# Reading swaps in a minibinder against a Streptomyces acetyltransferase

The target is a GNAT superfamily N-acetyltransferase from Streptomyces.

Target sequence: MVTWTIQPTPVDGAGIEEAIWEYATEVSRRVWGRQATEVELRKAIADDPHSGLAPPHGVFLVARDHGGAVLGYAGVRLVAGLPAAAEAGLSATAEVKRLYVRPAGRGMGLGKELLRAAEVAARGLGAARVVLETNTQLTEARAMYEALGYQETAPYNNHGAAQHWYAKTL

Starting binder sequence: GLSPEEAAERLGISLDALYENDPEFMAAYRRRVEAGEIDEETNRIFAALWLAHLAYYIEAMQEGLDYERMSAAELEEYFARR

Modelled complex:
Amino acid sequence: MVTWTIQPTPVDGAGIEEAIWEYATEVSRRVWGRQATEVELRKAIADDPHSGLAPPHGVFLVARDHGGAVLGYAGVRLVAGLPAAAEAGLSATAEVKRLYVRPAGRGMGLGKELLRAAEVAARGLGAARVVLETNTQLTEARAMYEALGYQETAPYNNHGAAQHWYAKTL
Amino acid sequence: GLSPEEAAERLGISLDALYENDPEFMAAYRRRVEAGEIDEETNRIFAALWLAHLAYYIEAMQEGLDYERMSAAELEEYFARR
Repeated sequence: MVTWTIQPTPVDGAGIEEAIWEYATEVSRRVWGRQATEVELRKAIADDPHSGLAPPHGVFLVARDHGGAVLGYAGVRLVAGLPAAAEAGLSATAEVKRLYVRPAGRGMGLGKELLRAAEVAARGLGAARVVLETNTQLTEARAMYEALGYQETAPYNNHGAAQHWYAKTL
Repeated sequence: GLSPEEAAERLGISLDALYENDPEFMAAYRRRVEAGEIDEETNRIFAALWLAHLAYYIEAMQEGLDYERMSAAELEEYFARR
């Protein structure tokens, strides 16, 4: 028996707002080297909305402990505008967004399990390929992606916080 | 709310197609949604049913089952007994 369950969940489900706030705080501090203000955090959350993380174009996945507390999450969405040569009606590309493990969920392999669950969801959405981006300051995430078979690629977007882009064929 | 059978009827599909993890089915469904051929209530019902089924595949993946070779019915039966 695993110590958590991973399930598709609406982005506004119980306990998720607090976890998203923690995520925005951690990412902002690690990427920019300072504590973001509350105003900056609210703007960052509003500027990177959860739209598209629901069927039929996406999924939001939440890991909870047996008591219902959120331990982490990952978003998956199909991405328009990727190279036309990859489009075959069945082979779309999905992006993993907002992969986050809260402190209470760390040290137990949850990050890898959330990524594996995101790949199951991506297959169900019709993707043959998964992409993601990260920042140089997030070195532990990069090691996890490489261990799970992701390979660094050329950029697929121009997101200003990203410095590394990864892809895996499913 | 609607039963799975009623939702499938409104979508014009069989329950088997809805429950199988078939990428061609999902791609075709997306095109219908984007074309405005599926109303919002029907899409919400599809989403709920599809997400419930996806949860079985994720749980099977976590348990090390060979979920890619199992039917939706086999997954449902396995988890009903657990």

All structures and outcomes here are model predictions, untested by experiment.

## Candidate 1

What does p.Asn21Asp + p.Leu54Ala do to the starting binder?

Result: Predicted binding is essentially unchanged, so the start remains the best design so far. In helix 4, Leu54 rests against target Pro8, Val59, Val120 and Ala121, whereas alanine only grazes Pro8. New contacts, from binder Phe46 to target Pro56 and binder Gln62 to the target's Ile6 backbone, may compensate. Position 21 stays peripheral.

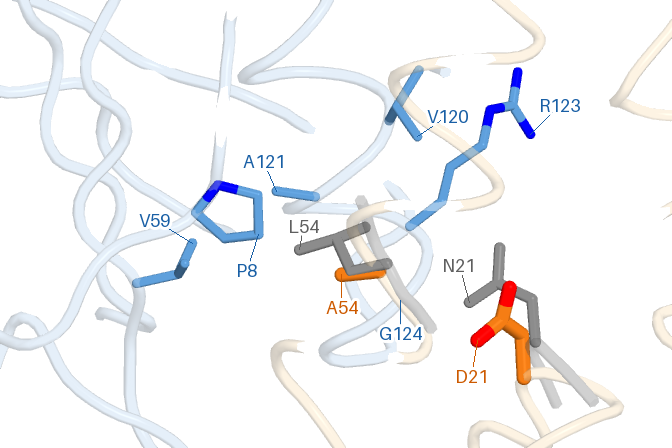
Swaps p.Asn21Asp + p.Leu54Ala near target Pro8, Val59, Val120 and Gly124, with old side chains gray, new ones orange and target residues blue. Only one of the repeated predictions is pictured each time, with dashes for its possible hydrogen bonds; the description keeps to bonds found in a majority of the models.

## Candidate 2

How does p.Met61Leu + p.Glu68Gln fare?

Result: Predicted affinity decreases. Met61, in helix 4, lies against target Arg116, Ala117 and Val120, but leucine reaches only Arg116. Neutral glutamine also gives up Glu68's salt bridge to target Arg123. Either loss could contribute.

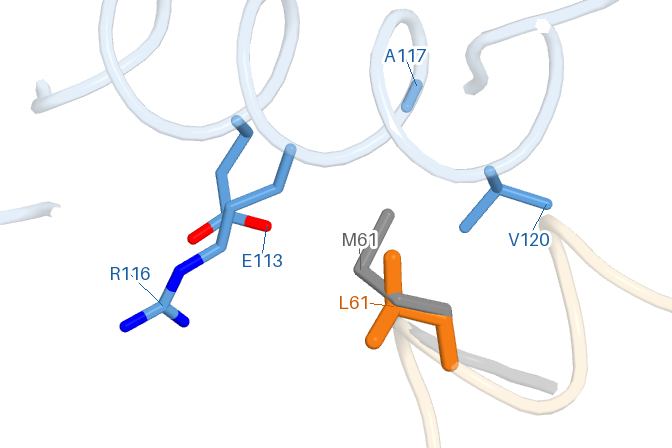
Swap p.Met61Leu beside target Arg116, Ala117 and Val120.

## Candidate 3

What follows from p.Leu54Pro, in helix 4?

Result: Predicted binding is greatly reduced, and no reliable complex emerges. Since alanine was tolerated here, lost bulk is an unlikely explanation. Proline cannot donate a backbone hydrogen bond and probably distorts the helix.

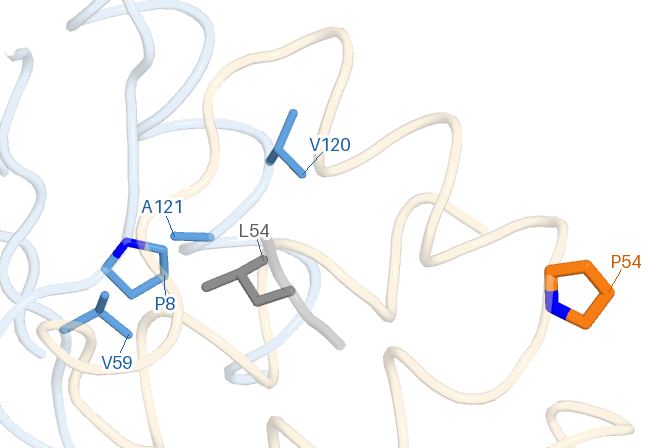
Swap p.Leu54Pro overlaid on the earlier pose, near target Pro8, Val59, Val120 and Ala121.

## Candidate 4

What happens with p.Asn21Glu + p.Met26Phe?

Result: Predicted affinity decreases sharply, leaving the binder's placement uncertain. Asn21 only brushes the target, while Met26, in helix 3, nestles against target Pro56 and Leu125. A rigid ring may fit there poorly, though neither swap is isolated.

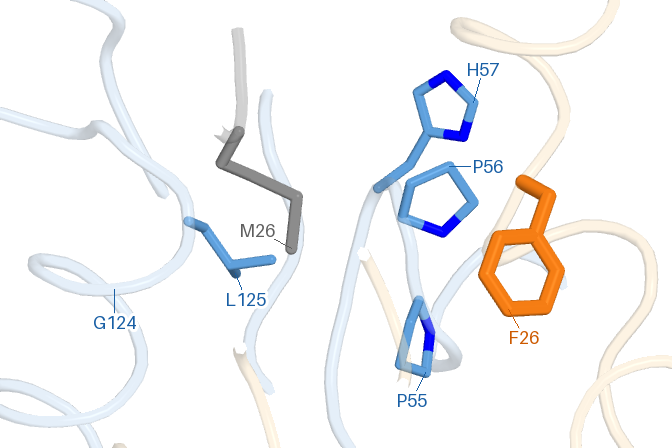
Swap p.Met26Phe overlaid on the earlier pose, near target Pro56 and Leu125.

## Candidate 5

What does p.Asn21Asp do alone?

Result: Predicted binding is about unchanged. Both side chains merely skim target Arg123 and Gly124 from a binder loop, probably too loosely for the added charge to matter.

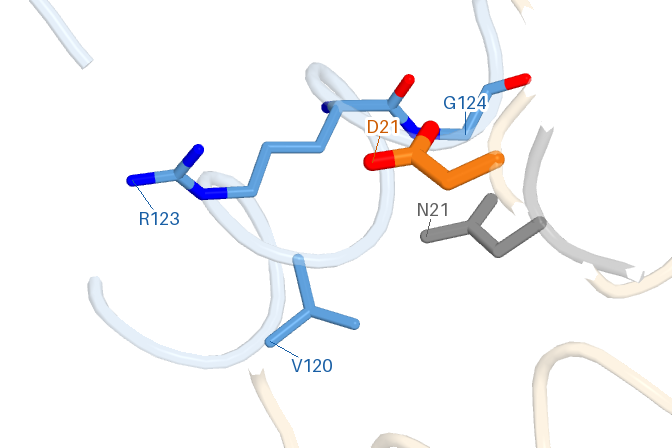
Swap p.Asn21Asp near target Arg123 and Gly124.

## Candidate 6

How does the binder respond to p.Met61Phe?

Result: Predicted binding is reduced. Phenylalanine keeps target Arg116 and Val120 but misses Ala117. Its broad, stiff ring may follow this helical surface less well than flexible methionine does.

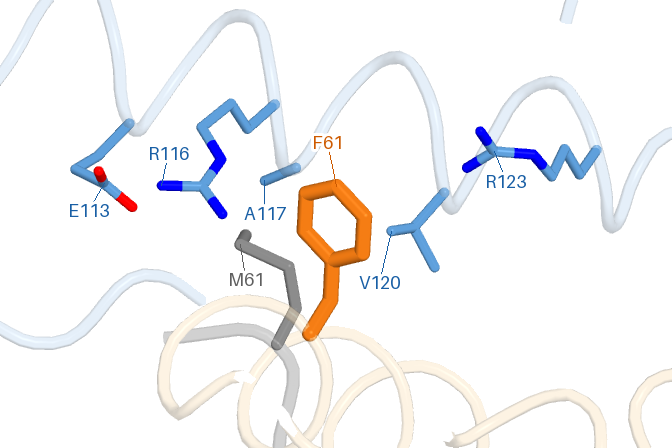
Swap p.Met61Phe beside target Arg116, Ala117 and Val120.

## Candidate 7

What is the effect of p.Tyr29Phe, in helix 3?

Result: Predicted affinity decreases steeply, and the model cannot place the binder reliably. Tyr29 leans on target Pro56, and the swap removes only its hydroxyl. The contacts do not explain so large an effect.

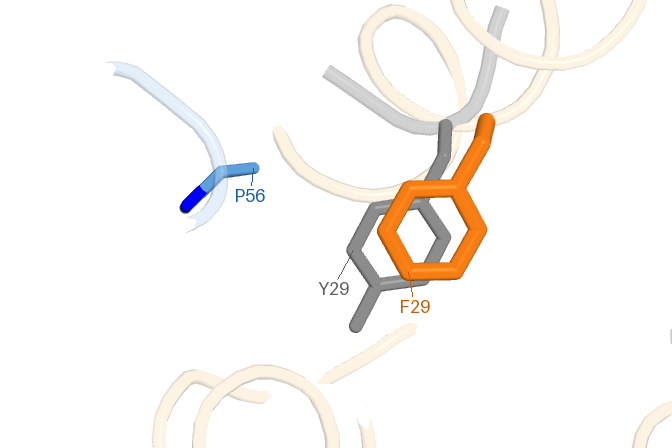
Swap p.Tyr29Phe overlaid on the earlier pose, beside target Pro56.

## Candidate 8

Where does p.Asp22Met + p.Tyr67Lys lead?

Result: Predicted binding is improved, making this the best design so far, and both swaps carry forward. Asp22 had no lasting target contact, whereas methionine settles against target Gly124, where the absent side chain leaves room. Lys67 gives up tyrosine's contact with target Val120. The new packing may outweigh that loss, but credit cannot be divided.

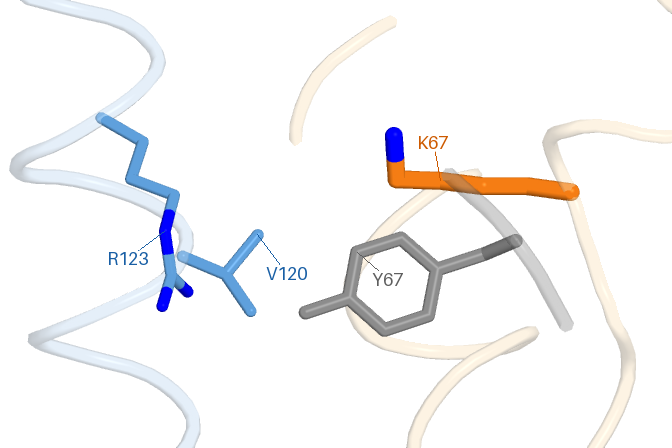
Swap p.Tyr67Lys near target Val120 and Arg123.

## Candidate 9

What comes of adding p.Met61Leu + p.Arg81Glu?

Result: Predicted binding is roughly unchanged, and candidate 8 stays. Leucine again loses target Ala117 and Val120, while position 81, in helix 5, holds no target contact either way. Those contacts thus seem dispensable here, hinting that the lost salt bridge mattered in candidate 2.

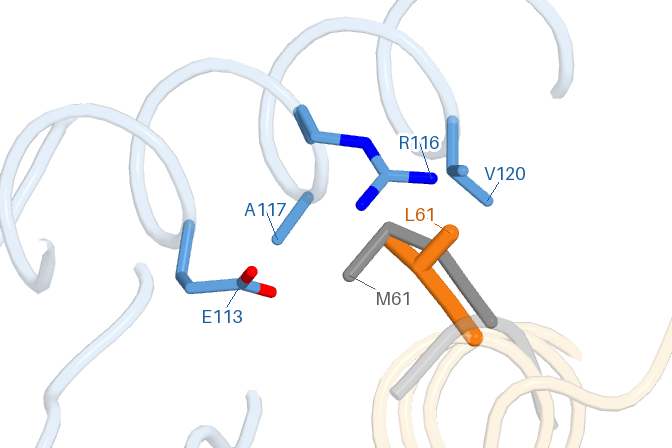
Swap p.Met61Leu near target Glu113, Arg116, Ala117 and Val120.

## Candidate 10

How does p.Met26Glu compare with the best design so far?

Result: Predicted affinity decreases greatly. Glutamate abandons methionine's contacts with target Pro56 and Leu125, and binder Arg30 stops packing against target Pro56, His57 and Leu78. A charge probably suits this nonpolar patch poorly and unsettles its neighbour too.

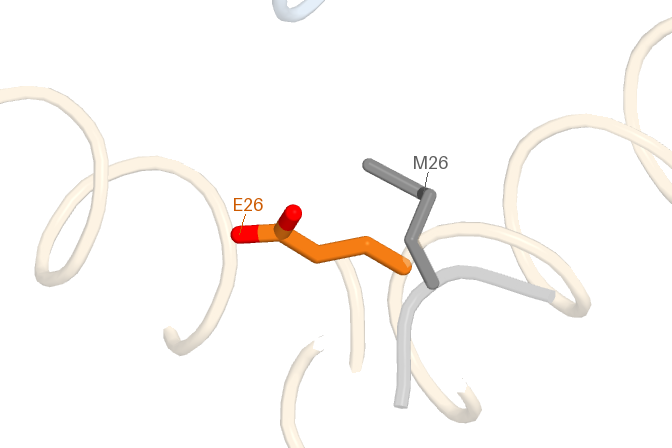
Swap p.Met26Glu with the old binder overlaid on the new pose, and no target residue close enough to draw.

## Candidate 11

What does p.Leu54Ala + p.Ala55Pro do?

Result: Predicted binding is severely reduced, with no dependable pose. Both positions face the target around its Pro8. Alanine at 54 was tolerated earlier, so suspicion falls on proline disrupting helix 4, although it is not tried alone.

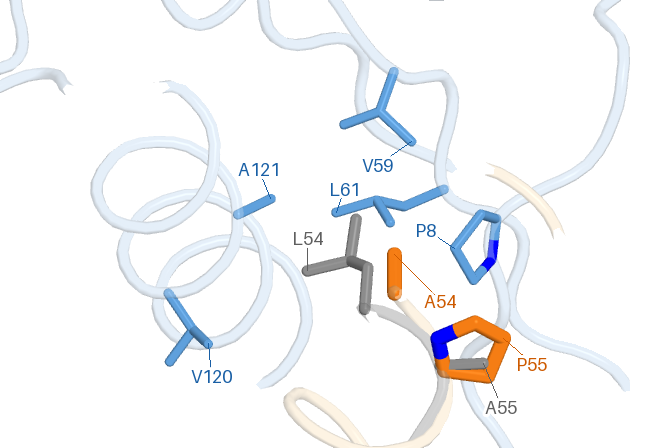
Swaps p.Leu54Ala + p.Ala55Pro near target Pro8, Val59 and Val120.

## Candidate 12

And p.Met26Trp + p.Gln62Asn?

Result: Predicted affinity decreases markedly. Tryptophan keeps target Pro56 and Leu125 and hydrogen-bonds to the Pro56 backbone, but binder Arg30 loses its own bond there. The shorter Asn62 drops glutamine's bond to the target's Ile6 backbone, and binder Ile58 and Met61 slip off target Val120. Crowding, lost reach or both may be responsible.

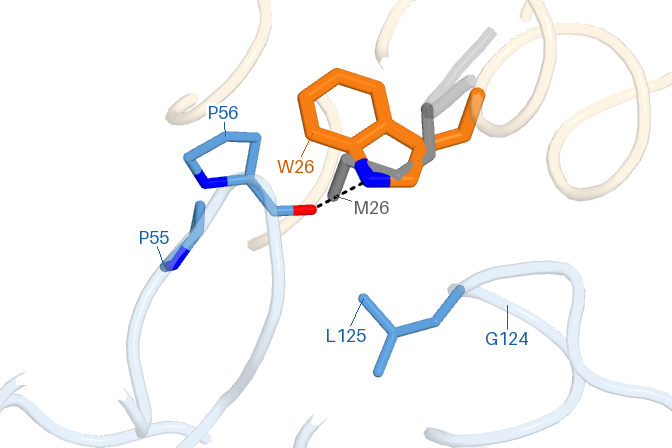
Swap p.Met26Trp beside target Pro55, Pro56 and Leu125.

## Candidate 13

What happens under p.Glu34Lys + p.Ala47Glu?

Result: Predicted binding is strongly reduced. Reversing the charge at 34, in helix 3, removes a hydrogen bond to target His57. Glu47, in helix 4, still touches target Pro55 but sets a charge against its nonpolar ring. Either could be costly.

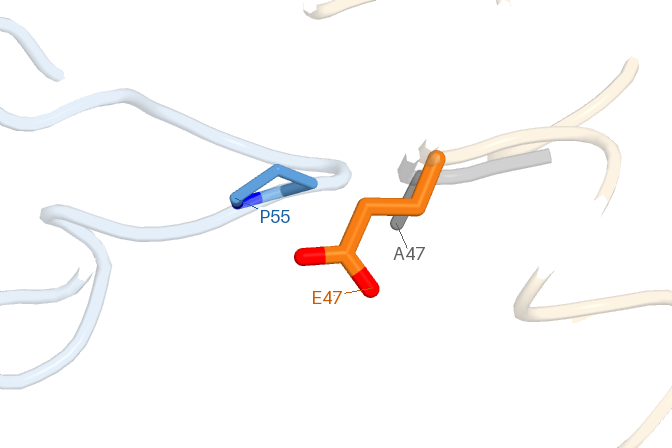
Swap p.Ala47Glu beside target Pro55.

## Candidate 14

How does p.Met22Ile + p.Arg30Lys turn out?

Result: Predicted affinity decreases drastically, and no trustworthy pose remains. Arg30 hydrogen-bonds to the backbone of target Pro56 and Leu125 and lies against target His57 and Leu78. Lysine lacks the branched head that probably allows this bridging, though isoleucine may also fit poorly against target Gly124.

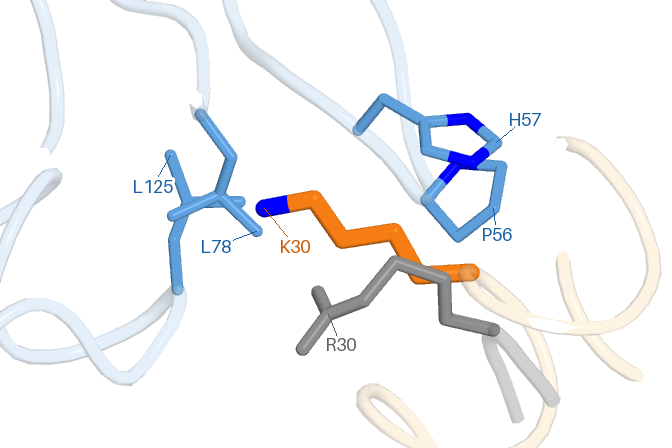
Swap p.Arg30Lys overlaid on the earlier pose, among target Pro56, His57, Leu78 and Leu125.

## Candidate 15

What about p.Ile58Arg + p.Gln62Phe, both in helix 4?

Result: Predicted binding is heavily reduced, and the pose becomes uncertain. Ile58 sits among target Ile6, Leu61, Ala117 and Val120, a greasy site that likely disfavors arginine. Phenylalanine also cannot reproduce Gln62's hydrogen bond to the target's Ile6 backbone.

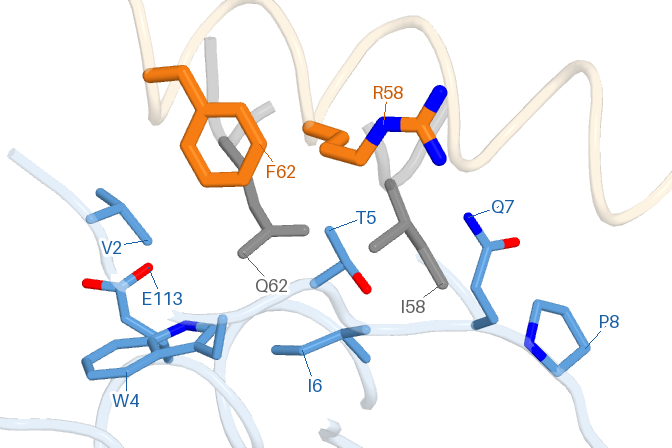
Swaps p.Ile58Arg + p.Gln62Phe near target Trp4, Ile6, Pro8 and Glu113.

## Candidate 16

What does p.Leu51Glu, in helix 4, change?

Result: Predicted affinity increases, and this becomes the best design so far. Like leucine, glutamate touches target Pro8 and Pro55, perhaps with its carbon stem while its charge faces water. Binder Pro23 gains target Gly126, while binder Trp50 loses target Gly124 and binder Ala55 loses target Pro8. These shifts do not clearly explain the gain.

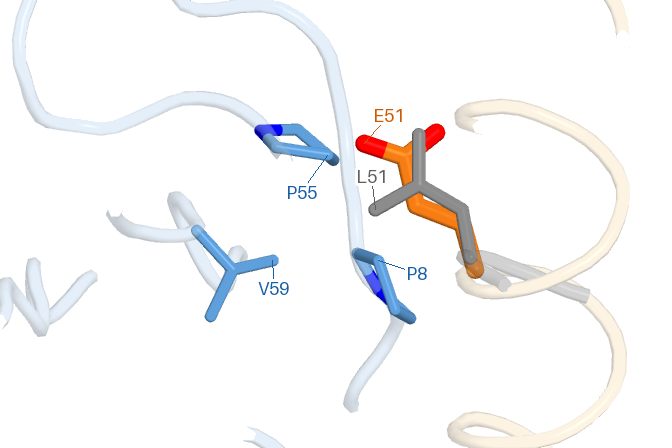
Swap p.Leu51Glu near target Pro8, Pro55 and Val59.

## Candidate 17

What does adding p.Glu40Pro + p.Met61Leu do?

Result: Predicted binding is greatly reduced, without a credible pose. Glu40 has no stable target contact, and leucine at 61 was tolerated in candidate 9. Proline may therefore be disturbing helix 4, though the pair is not separated.

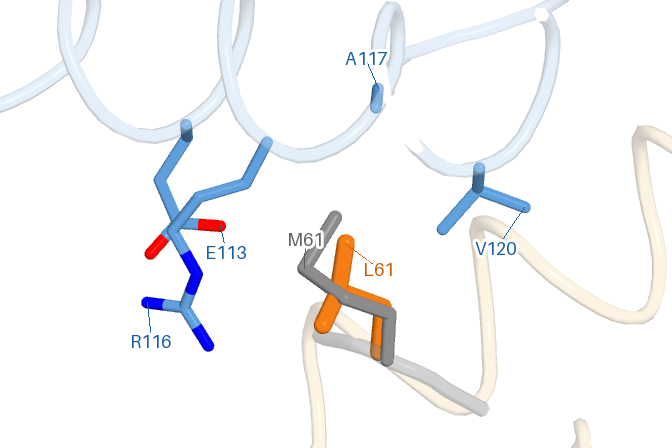
Swap p.Met61Leu beside target Arg116, Ala117 and Val120.

## What the target asks of a binder

Candidate 16 is the overall best, carrying p.Asp22Met + p.Leu51Glu + p.Tyr67Lys. Its predicted binding is greatly improved over the start, and its modelled interface is confident.

Final binder sequence: GLSPEEAAERLGISLDALYENMPEFMAAYRRRVEAGEIDEETNRIFAALWEAHLAYYIEAMQEGLDKERMSAAELEEYFARR

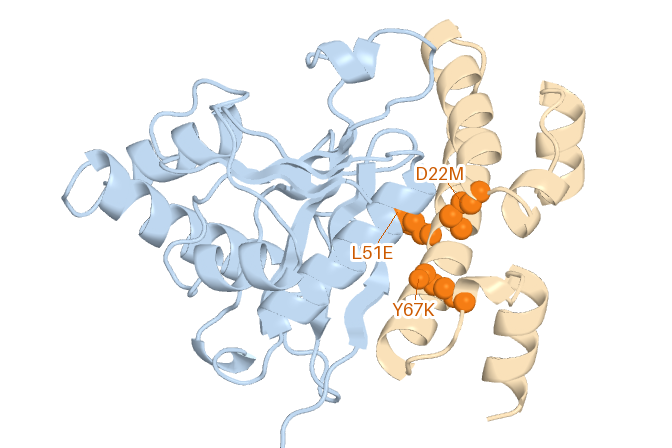
The whole final complex, with the target pale blue, the binder pale orange and side chains differing from the start as orange spheres.

The predictions favor two binder helices covering a largely nonpolar surface. In helix 3, they favor methionine at 26 and tyrosine at 29 against target Pro56, with arginine at 30 bonding to the target backbone and glutamate at 34 to target His57. Methionine at 22, against target Gly124, is favored as part of a pair with Lys67, although that lysine ends up near the like-charged target Arg123.

In helix 4, the favored design places small Ala47 and bulky Trp50 against target Pro55, and hydrophobic Leu54, Ile58 and Met61 along the target helix bearing Val120. Glutamate is preferred to leucine at 51, and polar Gln62 now bonds to target Glu113. Position 54 can tolerate alanine, and 61 sometimes leucine.

The predictions argue against glutamate at 26, phenylalanine at 29 or 61, and proline within helix 4. Less certainly, because these came in paired swaps, they disfavor aromatic rings at 26, charge at 47 or 58, lysine at 30 or 34, and replacing Gln62 or Glu68.